# Side-chain edits in a minibinder against L-threonylcarbamoyladenylate synthase

The target was L-threonylcarbamoyladenylate synthase from Bacteroidota.

Target sequence: MKSEEEINLCIEQLKKGNVIVYPADTIWGLGCDATNTEAIRKIYDIKKRPDAKAMIVLIHDIGQLHDYVVNVPEIAWDLVDFAERPLTVIYPKGKNVSPDLLGEDGSIAIRLIKNDFCNALLKKFRKPLVSTSANISGSPSPMNFAGIDEAVLKQADFVVDVKYGNNMTSNPSTIVKLGLDGEIKFIRK

Starting binder: SIMKLFAKVFLKQIFGDEKGVQEQLEKFRKLNPAERAEIKRYMAKAGNPIDPDVYKRAEEVLNQ

This is the structural model for those sequences.
């Protein structure tokens, strides 16, 4: 009940091209509309980061891979479906998101997010969300809300109430990269 | 399917679930010769993403 009100506030901010601090399934994140390049660049400015690396796209339903990946490698369906912990997959070629989110090779990093808050938010927003750790580049990723640098909180347009941060792993997700020919590269545990 | 079995082994490994890895590897014993050949070919095509130790244990089961 109360989470729906907080979700509506988030959606209002996202539709305005604003940046939010929100509880992901892993750690607290900075987010914006993944189709809004200007909003994405606001995140770059907050983090003091000059490039798109380490930014990922969150989706709430596995079928959305067809919307954001040009040619989904067959193994991806099983990897994402069977993943019991947060898994980010780097797909060979992305589409229908801001070009700023694509790697130099055209790749796109996507995570299917299943925690209650973010899943409900994405389901209602109906657009993918950018996610990156809520820290200044070069600083440690925050393990909890108290670890978020006040400078990040001050620059964000909206900060989700800490009480909605539950069932978080307190660690960044595992990352794998998929090739067009079925190659799998382990990037990060 | 063989792809599903491979995916489960890989995920259990990267998430550090040792019991899960062993459990999935035991299912390899029930594969017929064609399925065994298929999963070996698929592991090679995927670039051998499984830890060498886990891969060796899988080969031991597949080659009995």
């Amino acid at each position: 009940m109360k989470s729906e009100e907080e979700i509506n506030l988030c959606i209002e901010q996202l539709k305005k091209g604003n940046v939010i601090v929100y509880p992901a399934d892993t750690i607290w994140g900075l987010g914006c509309d993944a189709t809004n390049t200007e909003a994405i660049r606001k995140i770059y400015d907050i983090k003091k980061r000059p490039d798109a690396k380490a930014m990922i796209v969150l989706i709430h339903d596995i079928g959305q891979l067809h919307d954001y990946v040009v040619n989904v490698p067959e193994i991806a369906w099983d990897l994402v479906d069977f993943a019991e912990r947060p898994l980010t997959v780097i797909y060979p070629k992305g589409k229908n998101v801001s070009p700023d989110l694509l790697g130099e090779d055209g790749s796109i990093a996507i995570r299917l997010i299943k925690n209650d808050f973010c899943n409900a938010l994405l389901k209602k927003f109906r657009k993918p969300l950018v996610s990156t750790s809520a820290n200044i580049s070069g600083s440690p990723s925050p393990m909890n809300f108290a670890g978020i640098d006040e400078a990040v909180l001050k620059q964000a347009d909206f900060v989700v109430d800490v009480k909605y941060g539950n069932n978080m792993t307190s660690n960044p997700s595992t990352i794998v990269k998929l090739g067009l020919d079925g190659e799998i590269k382990f990037i990060r545990k | 399917s063989i792809m599903k079995l491979f995916a489960k082994v890989f995920l259990k490994q990267i998430f550090g679930d040792e019991k899960g890895v062993q459990e999935q590897l035991e299912k390899f014993r029930k594969l017929n010769p064609a399925e065994r050949a298929e999963i070996k070919r698929y592991m090679a095509k995927a670039g051998n993403p499984i830890d060498p130790d886990v891969y060796k244990r899988a080969e031991e089961v597949l080659n009995q």

All structures and outcomes here were computed rather than measured, so experiments could disagree.

Step 1. A46N, in the binder's third helix, scored far below the starting design, which remained the template, the design that receives the next edit. Ala46 had rested against target Ile184 and shared a backbone hydrogen bond with it. Asn46 held no lasting contact, and the salt bridge from binder Lys4 to target Asp78 also disappeared. A larger, polar side chain probably fitted badly where the backbones came so close.

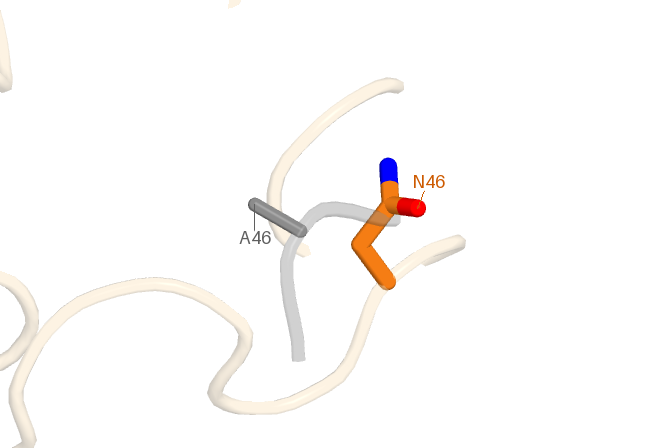
A46N with the old binder laid onto the new pose, the old side chain gray and the new one orange; target residues, blue in other close-ups, are too distant to be drawn. These views use one predicted model apiece and draw its polar contacts as dashes; some don't hold up in repeat predictions, and the text doesn't count them.

Step 2. With L11Y, in the first helix, predicted affinity decreased sharply, and the edit was dropped. Leu11 had nestled among target Leu79, Phe82 and Ala83. Tyr11 no longer reached Leu79, and binder Lys4 and Lys12 lost their salt bridges to target Asp78 and Glu84. The bulky, hydroxyl-bearing ring may have pushed the helix out of position on this nonpolar patch.

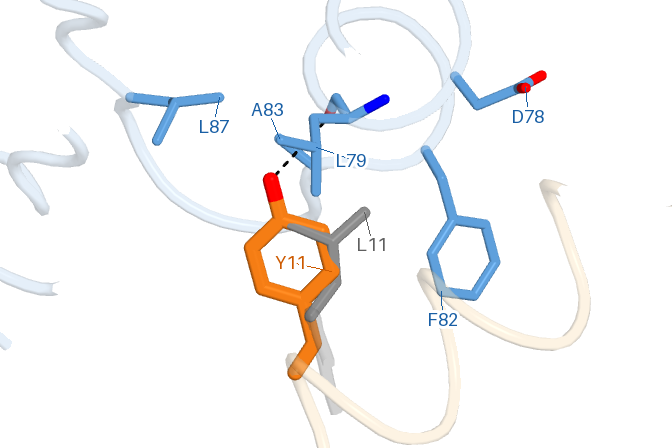
L11Y beside target Asp78, Leu79, Phe82, Ala83 and Leu87.

Step 3. I14L, further along the first helix, gave a better predicted binder and became the template. Ile14 had touched only Phe186 on the target's strands, whereas Leu14 also reached Thr174 and Val176. Leucine is the same size as isoleucine but branches farther from the backbone, which apparently suited this surface. Elsewhere, binder Lys45 gained contact with target Gly182 and a backbone hydrogen bond with Glu183.

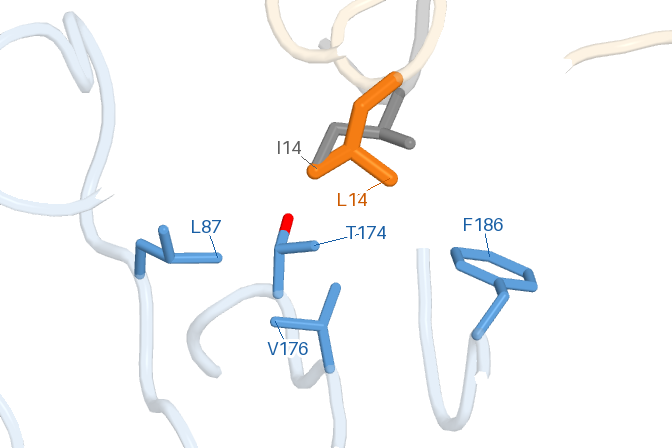
I14L with target Leu87, Thr174, Val176 and Phe186.

Step 4. F6V/P49F came out behind in the prediction, and neither edit was kept. In the first helix, Phe6 had lain against target Ile75 and Ile184, but the shorter Val6 had no stable partner. In the loop after the third helix, Phe49 met only target Ile184, as proline had. The lost packing at position 6 was a plausible cause, although the edits were not separated.

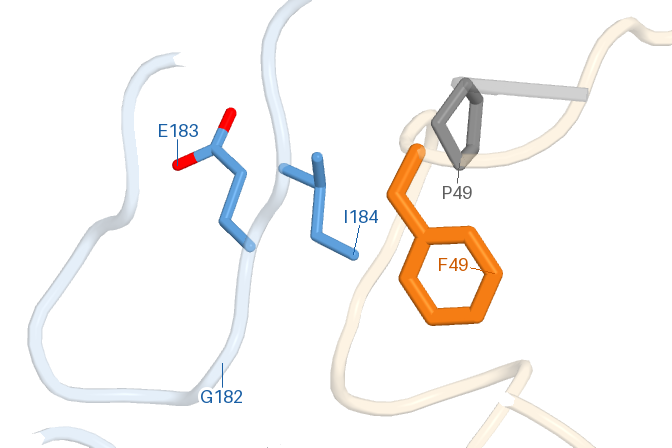
P49F near target Gly182, Glu183 and Ile184.

Step 5. F15Q/P49L was far inferior by the score, leaving the template unchanged. At the end of the first helix, Phe15 had covered target Ala83, Arg85 and Thr174, with a hydrogen bond from its backbone to Arg85. Gln15 kept only the packing against Arg85. Leu49 widened its contact from target Ile184 through Ile187, so trading the aromatic ring at position 15 for a polar amide seemed the likelier liability.

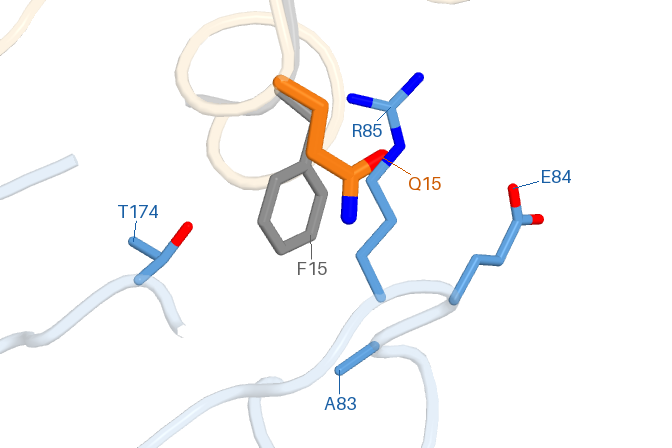
F15Q with target Ala83, Glu84, Arg85 and Thr174.

Step 6. The loop edits N48D/P49Y increased predicted affinity, and both entered the template. Position 48 had no persistent target contact before or after. Where Pro49 had met only target Ile184, Tyr49 lay along Ile184, Lys185, Phe186 and Ile187 and hydrogen-bonded to the backbone of Lys185. Closer engagement of this strand may have outweighed lost packing elsewhere, such as that of binder Phe10 on target Val176, though this step alone could not apportion the credit.

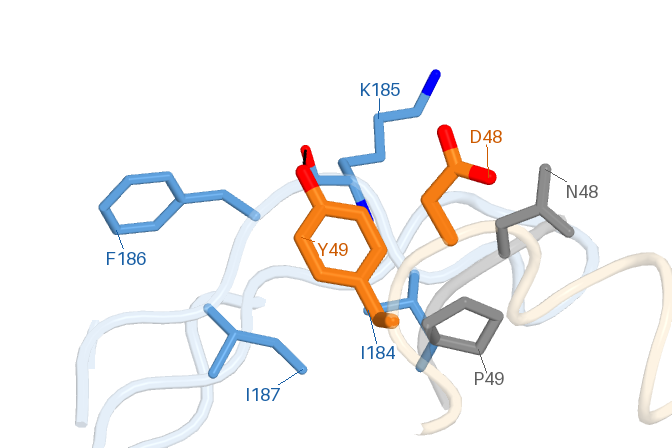
N48D/P49Y alongside target Ile184, Lys185, Phe186 and Ile187.

Step 7. A7L/K45R produced a much poorer predicted binder and was set aside. Ala7, in the first helix, had sat against target Asp78. Leu7 added target Ile75 and Phe82, but binder Lys4 lost its salt bridge and Phe6 left Ile75, which suggested crowding. In the third helix, Lys45 had by now been hydrogen-bonded to the target backbone at Asp181 and Ile184, while Arg45 made no sustained contact. Either edit could have been responsible.

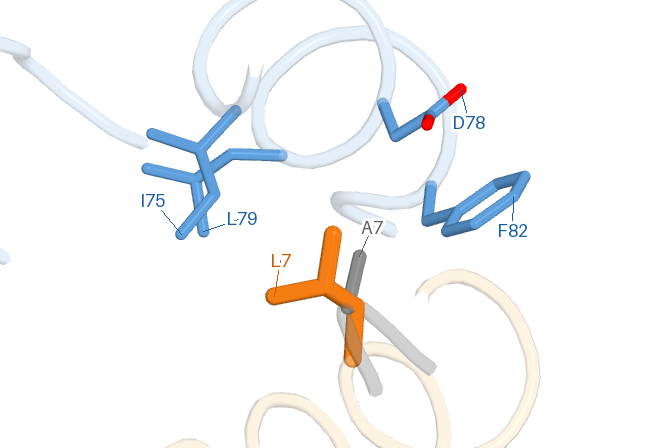
A7L among target Ile75, Asp78, Leu79 and Phe82.

Step 8. K4A, early in the first helix, scored about level with the template, which kept its lysine. Ala4 could not form the salt bridge to target Asp78, but it still touched target Phe82, and its backbone hydrogen-bonded to Asp78. The bridge therefore appeared dispensable, and its loss in earlier variants was more likely a symptom of a disturbed interface than the cause.

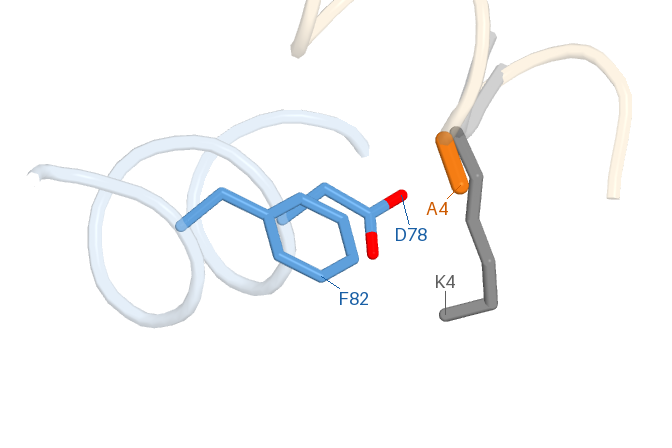
K4A next to target Asp78 and Phe82.

Step 9. K45T/A46M, both in the third helix, came out far behind in the prediction and was discarded. Thr45 only grazed target Glu183, giving up the hydrogen bonds that Lys45 had made to Asp181 and Ile184. Met46 pressed against target Ile75 and Ile184, where alanine had by then only brushed Ile184. Its extra bulk may have held the backbones apart, but the effect of threonine could not be separated out.

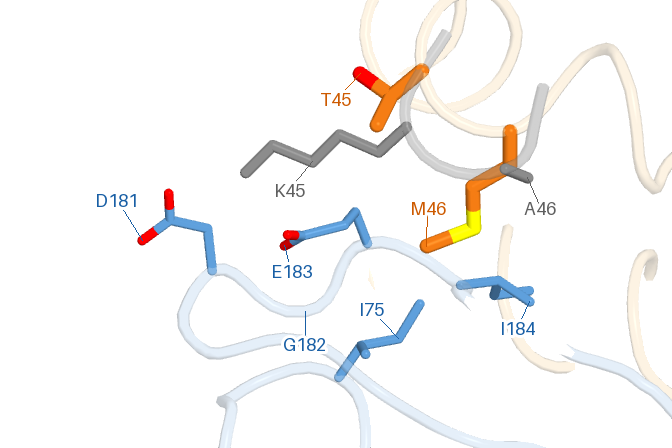
K45T/A46M with target Ile75 and Asp181 through Ile184.

Step 10. For L14F/Y49F, predicted affinity decreased steeply, so the template stood. Leu14 had been touching target Thr174, Ile187 and Lys189, and Tyr49 had run along Ile184 through Ile187. The variant could not be placed reliably on the target, so no new contacts could explain the result. Chemically, the edits added bulk at position 14 and removed a hydroxyl at position 49.

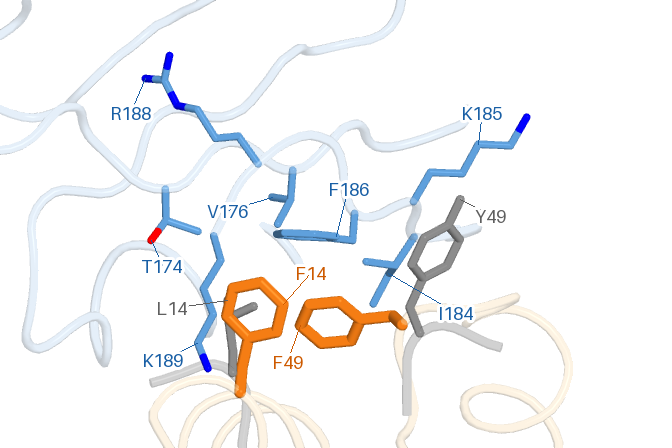
L14F/Y49F with target residues including Thr174, Val176, Ile184, Phe186 and Lys189.

Step 11. F6I/F10R, both in the first helix, scored far below the template and was not retained. Phe6 had leaned on target Ile75, and Phe10 on Leu79, Ile184 and Ile187. The modelled arrangement was again too uncertain to interpret. Placing a charged arginine among those hydrophobic side chains would be expected to cost a good deal, though losing the ring at position 6 may also have mattered.

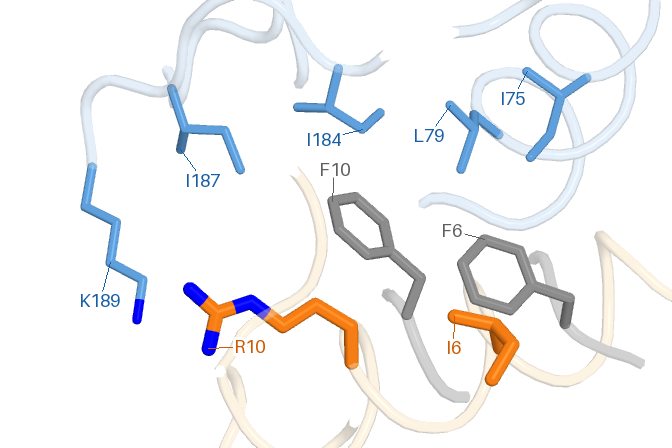
F6I/F10R laid onto the earlier design's pose, with target Ile75, Leu79, Ile184, Ile187 and Lys189.

Step 12. D48N left predicted affinity essentially unchanged, and Asp48 stayed in the template. Neither residue at this loop position engaged the target consistently. Because the edit undid half of step 6 at no clear cost, it pointed to P49Y as the source of that gain.

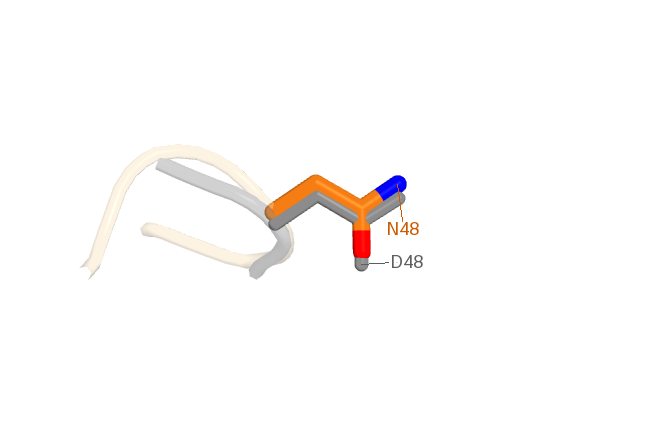
D48N, with no target residue near enough to be drawn.

Step 13. F10Y made a much poorer predicted binder, and phenylalanine was retained. Tyr10 touched the same target residues, Leu79, Ile184 and Ile187, so its contacts alone did not explain the drop. One possibility was that the added hydroxyl had to shed water without finding a hydrogen-bond partner in these nonpolar surroundings. That reading would also fit the arginine variant in step 11.

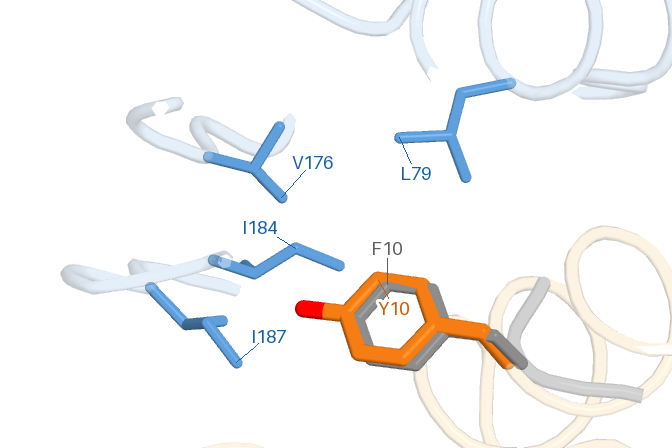
F10Y amid target Leu79, Val176, Ile184 and Ile187.

Step 14. M3Q/Y49A came out ahead in the prediction and became the template. Near the start of the first helix, Gln3 preserved methionine's packing against target Glu74 and Ile75, while adding hydrogen bonds to Asp78 and the backbone of Glu74. Ala49 lost tyrosine's hydrogen bond and its reach to target Ile187, yet still touched Ile184, Lys185 and Phe186. Binder Leu11 and Leu14 also regained target Ala83 and Val176, respectively. Neither edit was tested alone, but a large ring at position 49 was evidently not required.

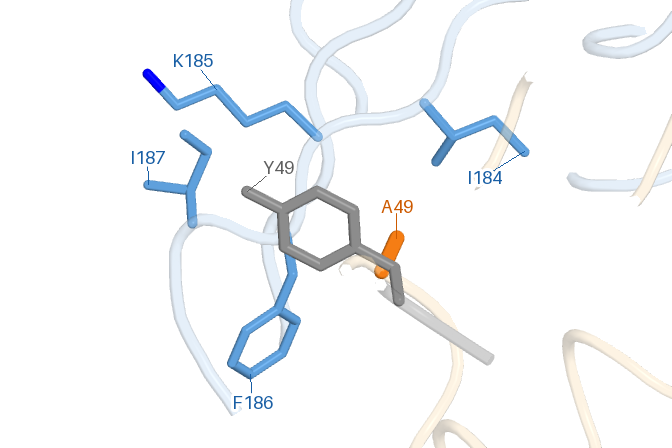
Y49A beside target Ile184, Lys185, Phe186 and Ile187.

Step 15. F6L was far inferior by the score and was not carried forward. Phe6 had rested on target Ile184, whereas Leu6 only skimmed Ile75. Other first-helix contacts went too, including binder Ala7 with target Phe82 and binder Phe15 with target Ala83. Consistent with the valine and isoleucine variants, this single edit suggested that position 6 needed the reach and flat shape of the ring as well as its hydrophobicity.

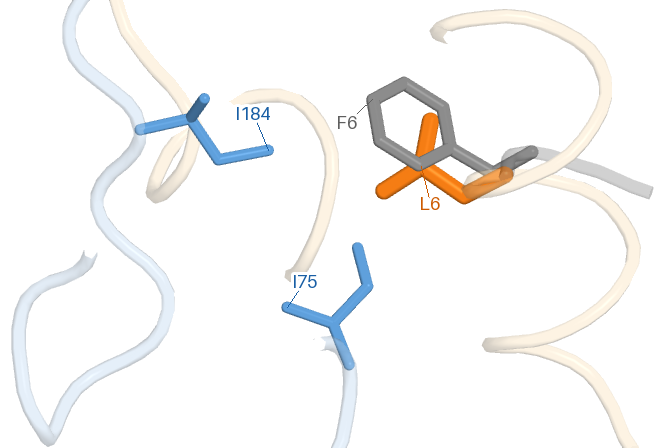
F6L with target Ile75 and Ile184.

The best design was the template from step 14, which differed from the start by M3Q/I14L/N48D/P49A. It was a far better predicted binder than the starting design, and its interface was modelled with confidence.

Final binder: SIQKLFAKVFLKQLFGDEKGVQEQLEKFRKLNPAERAEIKRYMAKAGDAIDPDVYKRAEEVLNQ

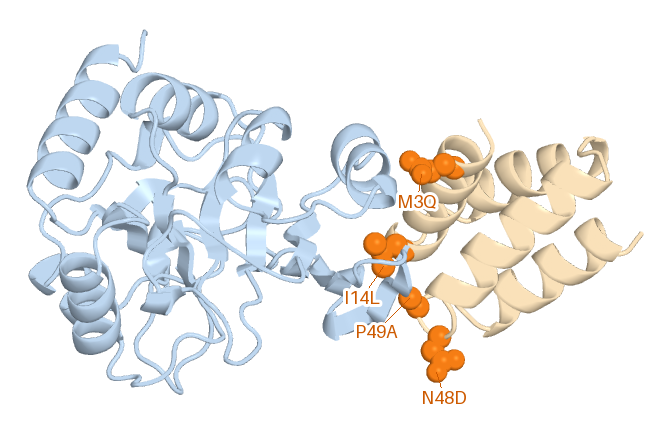
The whole final complex, with the target pale blue, the binder pale orange and the side chains that differ from the start shown as orange spheres.

Overall, the predictions favored a closely fitted nonpolar face on the binder's first helix, spanning the target's helical Leu79 and Phe82 and its strand residues Thr174, Val176, Ile184 and Phe186. That meant phenylalanine at binder positions 6 and 10, leucine at 11 and 14, and, on the evidence of a paired edit, phenylalanine at 15. Against the target backbone from Asp181 to Ile184, they favored keeping binder Lys45 and a small Ala46. The best design also had a hydrogen-bonding glutamine at position 3 and alanines at 7 and 49, while the charges at 4 and 48 mattered little.

The predictions argued against polar or charged groups in the nonpolar face, even a single hydroxyl, and against aliphatic replacements for Phe6. They also disfavored added bulk at position 11 or 46 and, less certainly, at 7 or 14.